Our target is a DUF4180 domain-containing protein from Actinomycetes: MSVFVNSQALRSVQDAIDLIGDASYWHQASWVAVRVEDLPAEFFVLSSGVAGEIVQKFAQYGMGLAVVGDVSSYEVSSTPFRDWVRESNRGWQLWFVADVEALEQKRRETGR

We start from this 76-residue minibinder: NRRDEDGELVPIIMRVRDEDAEVLAEEPFEAPLSEAFEVARRKAYRVARRLGLRLEDFYVILRVGDAVVPVGIPPQ

Co-folded model of the target and the binder:
Amino acid sequence: MSVFVNSQALRSVQDAIDLIGDASYWHQASWVAVRVEDLPAEFFVLSSGVAGEIVQKFAQYGMGLAVVGDVSSYEVSSTPFRDWVRESNRGWQLWFVADVEALEQKRRETGR
Amino acid sequence: NRRDEDGELVPIIMRVRDEDAEVLAEEPFEAPLSEAFEVARRKAYRVARRLGLRLEDFYVILRVGDAVVPVGIPPQ
């Protein structure tokens, strides 16, 4: 199973659903990599509900989500966000990684 | 090939945490994945009312198997 690297802006939960379908159907991917800049700003504000809705769809369809890029400014400004990143990286559904190479390495280390 | 068919109950642990990541409440429950957020929001809202919490005072996380999923609590 491969990684699909997304290059389009995700602006809604529907965009995430479409992305999951494309990654699965056209690419037989088990992970989708999405750049920080391609996610809506509300994704990084947990109380908005955007992150939860998107992540729930990935979980529902059995598709891993990797958020690629630097989230350190969000982690500094929000303890809940920093805690969520730490907890997510210990699991196997959602990872925050610096780049696609780091994603591939974490997949090899975890067997995912 | 998902394991969460309509109506299949999966075990979930809801945690309500403050801004210092201290757990204010923890409630295990079971629900279909398609309903998990709705059920969690209702439970979290009741917890917040009981504890006198405002939306900015806490956050909610679900553990569903390996997934750690934040839950947005919209204003009422």
């Amino acid at each position: 199973m491969s990684v699909f690297v997304n290059s389009q802006a995700l602006r809604s939960v529907q965009d995430a659903i479409d992305l999951i379908g494309d990654a699965s159907y056209w690419h037989q991917a088990s992970w989708v990599a999405v750049r920080v800049e391609d996610l809506p700003a509300e994704f990084f504000v947990l109380s908005s509900g955007v992150a939860g809705e998107i992540v729930q769809k990935f979980a529902q369809y059995g598709m891993g989500l990797a958020v690629v890029g630097d989230v350190s400014s969000y982690e500094v400004s929000s303890t809940p966000f920093r805690d969520w990143v730490r907890e997510s990286n210990r699991g196997w559904q959602l990872w925050f990684v610096a780049d696609v190479e780091a994603l591939e390495q974490k997949r090899r280390e975890t067997g995912r | 090939n998902r394991r969460d068919e309509d109506g299949e109950l999966v075990p979930i642990i809801m945690r309500v945490r403050d801004e210092d990541a201290e757990v204010l409440a923890e409630e295990p429950f079971e629900a279909p994945l398609s309903e998990a957020f709705e059920v969690a929001r209702r439970k979290a809202y009741r917890v917040a009312r009981r504890l006198g919490l405002r939306l900015e005072d806490f956050y909610v996380i679900l553990r569903v198997g390996d997934a750690v999923v934040p839950v947005g609590i919209p204003p009422q």

The site is mostly helical. Binder strand 4 lies against target L46, A51, G52 and W84, while binder helix 1 meets target G52, E53 and Q56. Binder strands 1 and 3 reach the helix carrying target P80 and D83, and binder loops approach target Q60 and W92.

Every structure and outcome here is a model's prediction, not an experimental result. We compare each variant with the parent, meaning the best design so far.

## Variant 1: Y59->H

Binder Y59, on strand 3, rests against target P80 and hydrogen-bonds to target D83. The Y59->H change does not appreciably alter predicted affinity for the target. Histidine keeps both interactions, which probably explains why it can stand in. The parent stays.

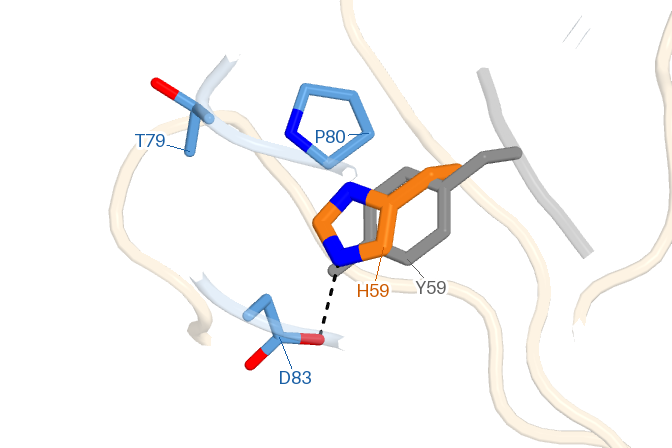
Y59->H near target T79, P80 and D83, with the old side chain gray, the new one orange and target residues blue. Dashes in these pictures mark polar contacts in a single prediction; a bond that most other predictions lack is treated as absent in the text.

## Variant 2: I61->L

Further along that strand, binder I61 only grazes target W84. I61->L is likely a large improvement. Leucine settles against the tryptophan, perhaps because moving the branch away from the backbone fits the same hydrophobic volume to the ring. Binder E19 and I73 also gain backbone hydrogen bonds to target T79 and S47 respectively, while binder L33 loses its bond to target Q56. This becomes the parent.

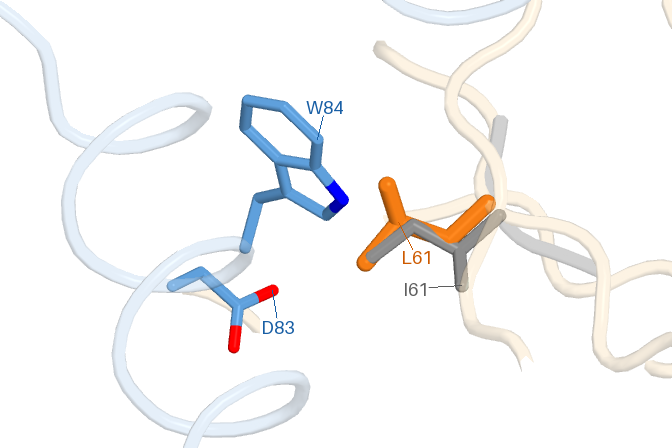
I61->L beside target D83 and W84.

## Variant 3: E19->M + D66->G

These are loop positions. Binder E19 has a backbone hydrogen bond to target T79, and binder D66 now just brushes target W92, Q93 and R112. For the pair, the computed result is tighter binding.

M19 keeps the bond and adds contact with target P80. G66 hydrogen-bonds, backbone to backbone, with target W92 and Q93, plausibly because glycine lets the loop bend closer. We cannot divide the credit, and both changes go forward.

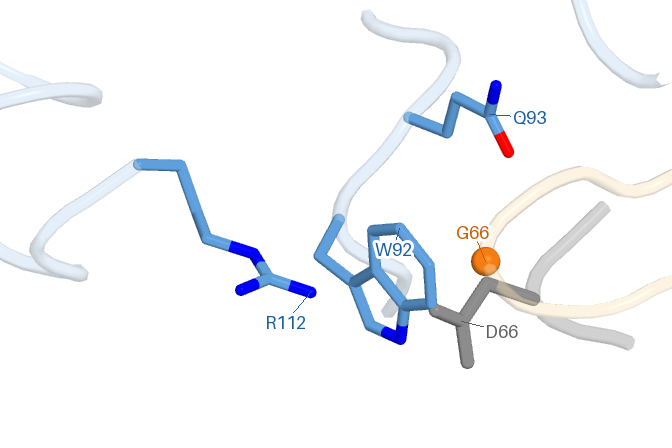
D66->G beside target W92, Q93 and R112.

## Variant 4: V69->I

Binder V69, on strand 4, sits against target G52. The V69->I change leaves modelled affinity about where it was. Isoleucine also reaches target Q56, and binder L33 picks up target Q56 and A59, but the extra contact apparently adds little. We keep valine.

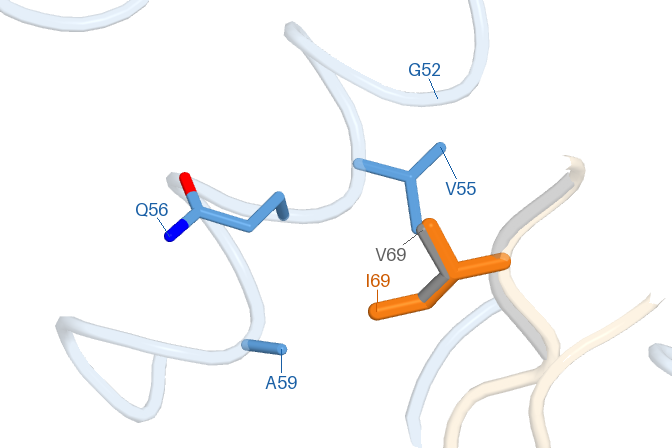
V69->I with target G52, V55, Q56 and A59.

## Variant 5: D4->Y

In the binder's N-terminal loop, D4 makes only glancing contact with target Q60 and Y61. D4->Y is likely an improvement. Tyrosine lies against target A59 and Q60, and its backbone hydrogen-bonds with that of Q60. Binder N1 now meets target G62 and Q93, and binder R3 meets target Y61, so the ring may help seat the whole loop. This is our new parent.

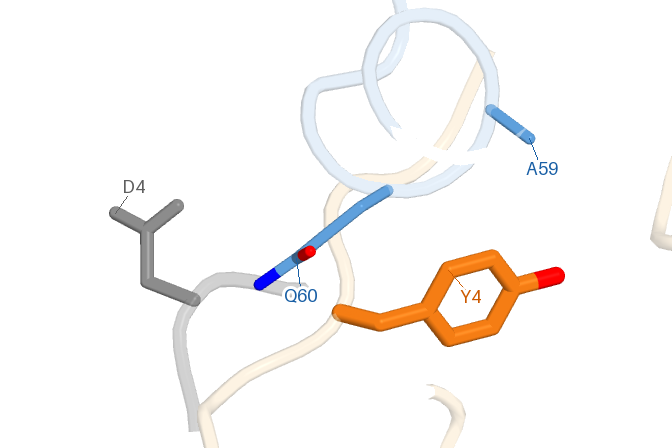
D4->Y near target A59 and Q60, with the old binder laid onto the new pose.

## Variant 6: P70->W

Binder P70, on strand 4, nestles among target L46, A51, G52 and W84. For P70->W, computed binding is far weaker. Tryptophan finds no stable contact, and the backbone bond between binder I73 and target S47 disappears. The indole is probably too large for the space. Proline stays.

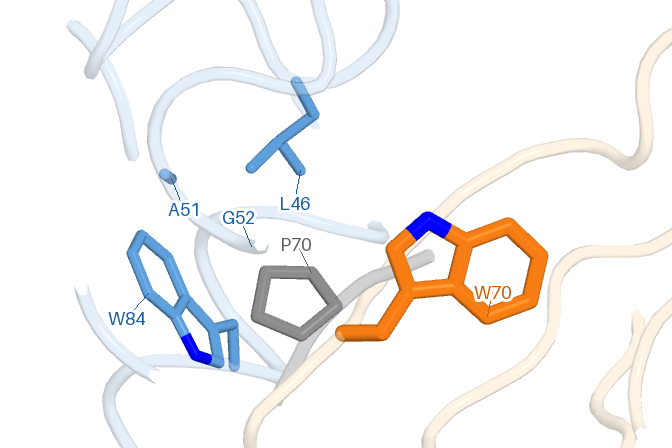
P70->W with target L46, A51, G52 and W84.

## Variant 7: R3->H

Back in the N-terminal loop, binder R3 leans on target Y61. The R3->H change makes no real difference to predicted affinity. Histidine holds that contact, suggesting that either side chain serves. Binder R2 gains a backbone bond with target G62, while binder Y4 loses target A59. We keep the parent.

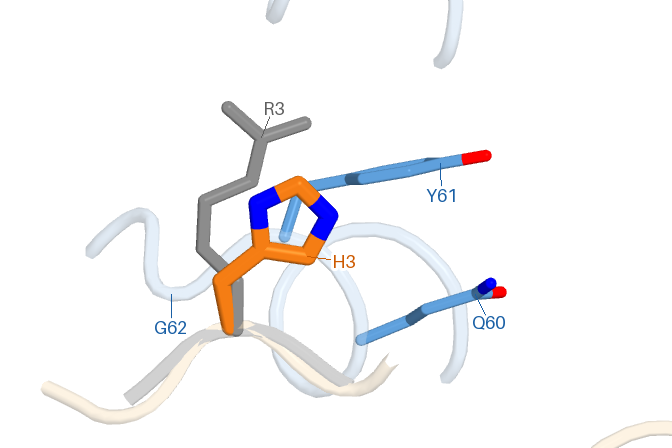
R3->H near target Q60, Y61 and G62.

## Variant 8: P70->V

We return to binder P70 and its target neighbours L46, A51, G52 and W84. P70->V is likely a setback. Valine still touches target L46 and W84 but loses A51 and G52, and binder I73 again loses its bond to target S47. Similar size seems insufficient; proline's ring may supply both the fit and the backbone shape. We retain it.

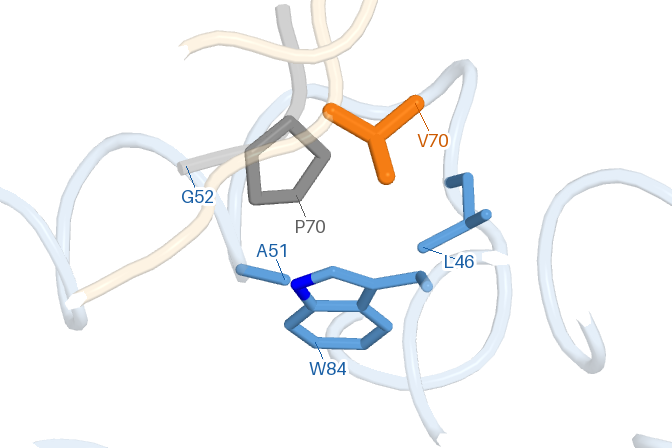
P70->V with target L46, A51, G52 and W84.

## Variant 9: A21->S

Binder A21, in a loop, skims target T79 and D83. With A21->S, computed binding is essentially unaltered. The new hydroxyl hydrogen-bonds to target D83, but binder R17 loses its salt bridge to that residue, so we may simply be trading partners. Alanine stays.

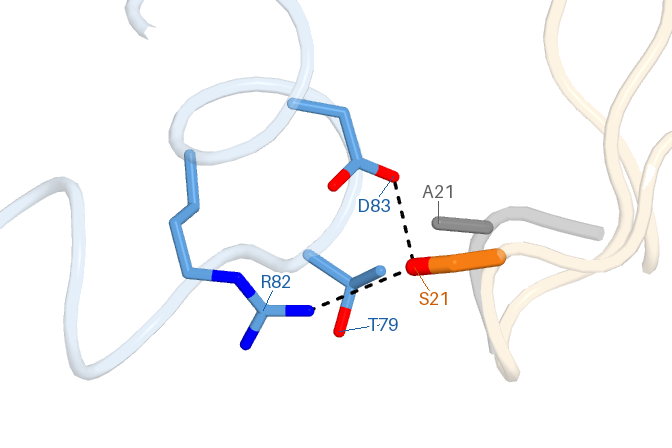
A21->S near target T79, R82 and D83.

## Variant 10: R63->I

Binder R63, on strand 3, scarcely reaches target G91 and W92. The R63->I change leaves predicted affinity much the same. Isoleucine has no lasting target contact, and nearby interactions shuffle, including a new salt bridge from binder R15 to target E87. The arginine probably contributes little, and the parent stands.

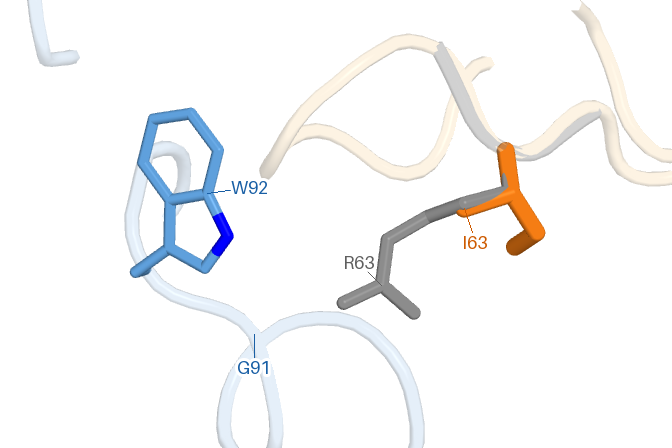
R63->I near target G91 and W92.

## Variant 11: V64->A

Next door, binder V64 touches target A59. V64->A is likely a wash. Alanine gives up that contact, but binder L33 now meets target A59, which may compensate. We do not carry it forward.

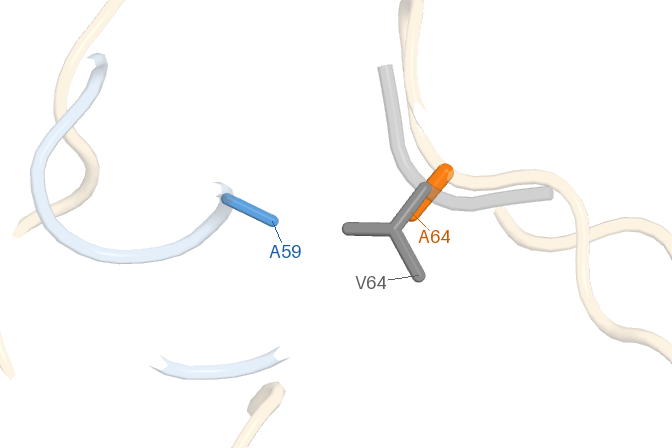
V64->A near target A59.

## Variant 12: L33->Q

Binder L33, on helix 1, lies against target Q56 and Q60, with a backbone hydrogen bond to the former. For L33->Q, we get about the same computed binding. Glutamine preserves these contacts and adds a hydrogen bond to target Q60, perhaps worth no more than the bonds to water it replaces. Leucine stays.

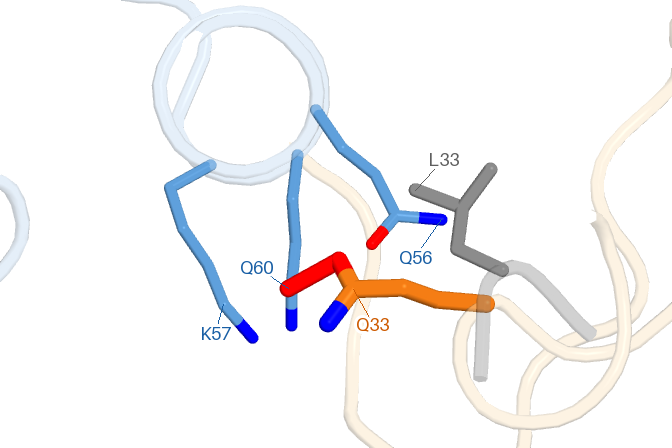
L33->Q beside target Q56, K57 and Q60.

## Variant 13: R17->E + M19->S

Binder R17, on strand 1, forms salt bridges with target D83 and E87, close to the like charge of target R86. Binder M19 bonds to target T79 and touches target P80. Together, these changes do not noticeably alter expected affinity.

Yet the bridges vanish, E17 sits near negatively charged target D83, S19 hardly reaches the target, and binder Y59 loses its hold on target D83. The contacts don't explain this tolerance. The parent remains.

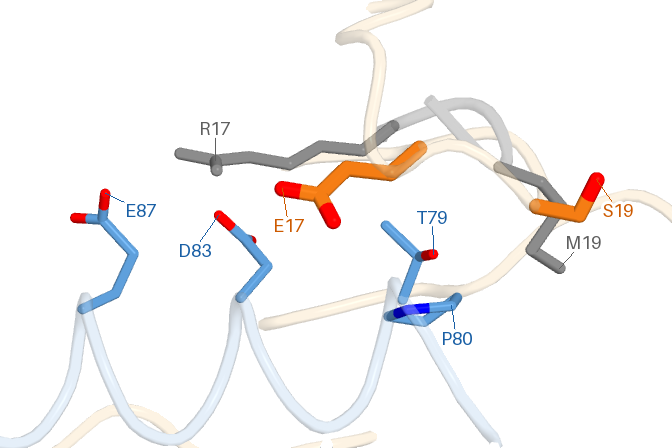
R17->E + M19->S with target T79, P80, D83 and E87.

## Variant 14: R17->E

Now only binder R17 changes, the partner of target D83 and E87. R17->E is likely neither a gain nor a loss. Glutamate again drops the bridges and puts a like charge near target D83. Perhaps water screens these charges enough that they count for little. We keep arginine.

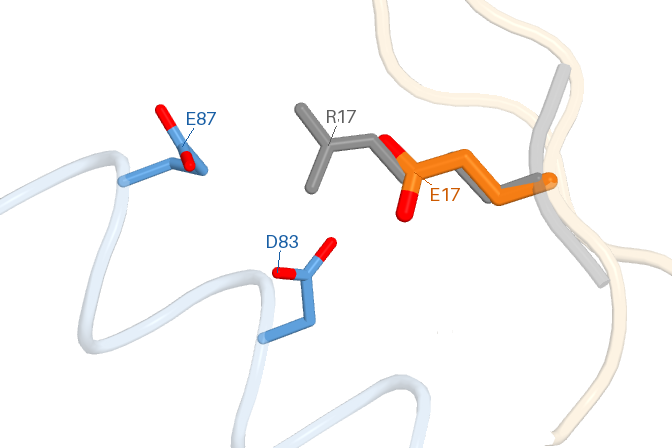
R17->E near target D83 and E87.

## Variant 15: R17->P + Y59->G

Binder R17 pairs with target D83 and E87, while binder Y59 contacts target P80 and hydrogen-bonds to target D83. For this combination, computed binding is much weaker.

P17 touches target D83 without a salt bridge, G59 only grazes target P80, and binder M19 and N1 lose contacts too. Proline and glycine both tend to destabilize strands, so the sheet may be disturbed, though we cannot blame either change alone. Neither goes forward.

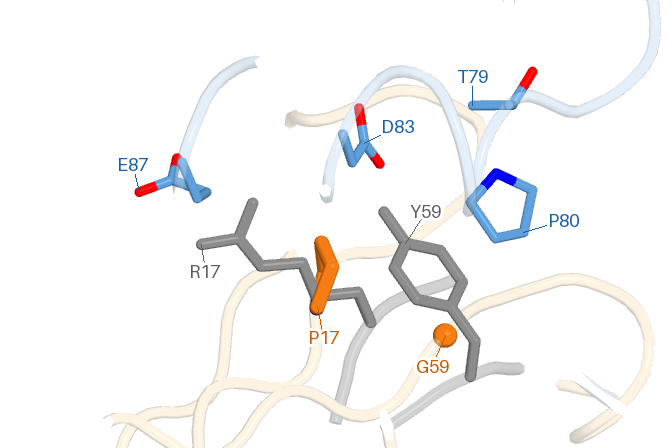
R17->P + Y59->G with target T79, P80, D83 and E87.

## Variant 16: R17->K

Again we take binder R17, with its bridges to target D83 and E87. The R17->K change has little effect on predicted affinity. Lysine keeps the bridges, but since glutamate also serves, the likelier explanation is a position indifferent to charge. The parent stays.

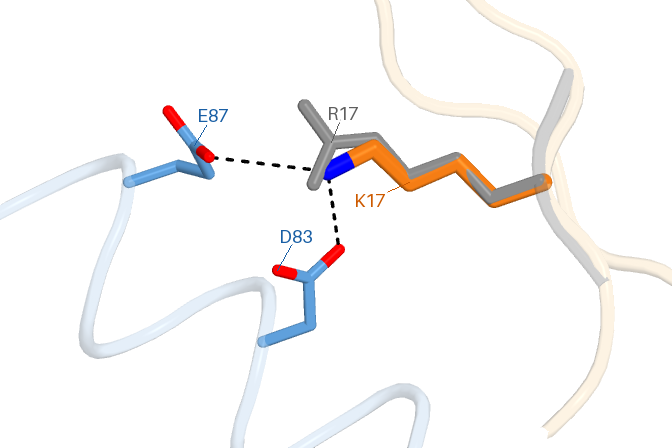
R17->K beside target D83 and E87.

## Variant 17: Y59->V

Binder Y59 rests on target P80 and D83, hydrogen-bonding to the latter. Y59->V is likely a wash. Valine retains only the contact with target P80, so the hydrogen bond looks dispensable. Like histidine, it may provide enough bulk against that proline. We keep tyrosine.

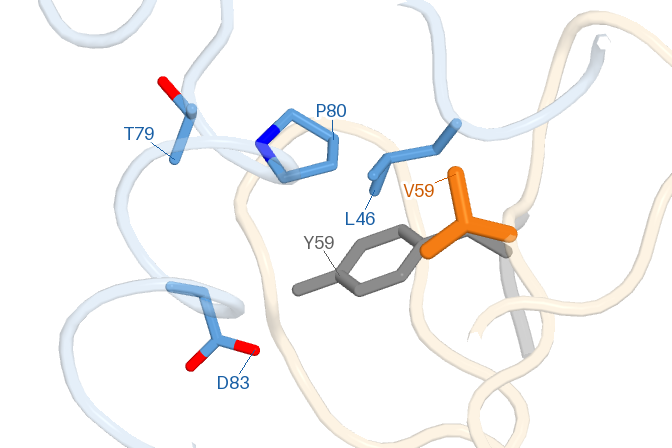
Y59->V with target L46, T79, P80 and D83.

## Variant 18: R17->K + R63->G

Binder R17 bridges to target D83 and E87, and binder R63 brushes target G91 and W92. With both changed, computed binding is about the same. K17 keeps the bridges, G63 has no settled contact, and binder G66 gains a backbone hydrogen bond to target Q93. Position 63 again appears permissive, even toward glycine in a strand. The parent is unchanged.

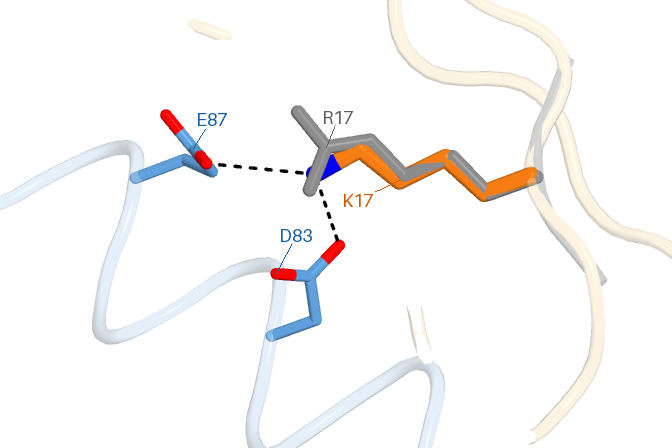
R17->K near target D83 and E87.

## What this target wants

The best design is variant 5, carrying D4->Y + E19->M + I61->L + D66->G: NRRYEDGELVPIIMRVRDMDAEVLAEEPFEAPLSEAFEVARRKAYRVARRLGLRLEDFYVLLRVGGAVVPVGIPPQ

It is predicted to bind far better than the start, and its interface is modelled with confidence.

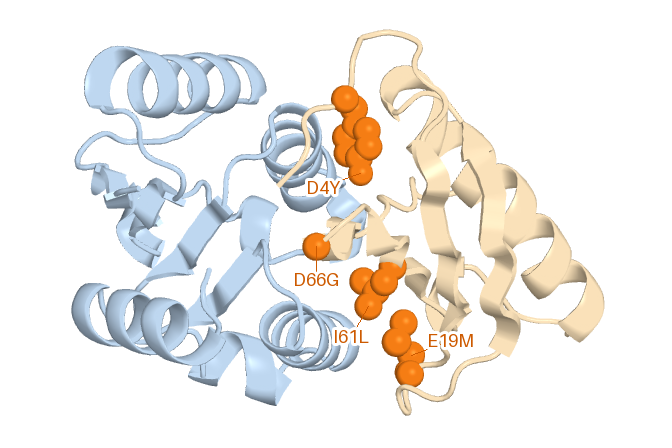
The whole final complex, with the target pale blue, the binder pale orange and side chains that differ from the start as orange spheres.

The predictions favor a close hydrophobic fit around target W84: leucine at binder position 61, and proline at 70, which also meets target L46, A51 and G52. They favor tyrosine at binder position 4, against target A59 and Q60. They also favor binder M19 and G66, tested as a pair, reaching target P80 and the backbone of target W92 and Q93. Binder F37 and V68 sit in the interface too, but no variant tests them.

Binder positions 3, 21, 33, 63, 64 and 69 tolerate the alternatives tried. Position 17 accepts either charge, and 59 accepts tyrosine, histidine or valine. Extra side-chain hydrogen bonds to target D83 or Q60 bring no predicted gain.

What the predictions advise against is replacing binder P70, especially with something bulky, and putting proline at 17 together with glycine at 59. Overall, they favor snug side chains and backbone pairing over added polar side-chain contacts.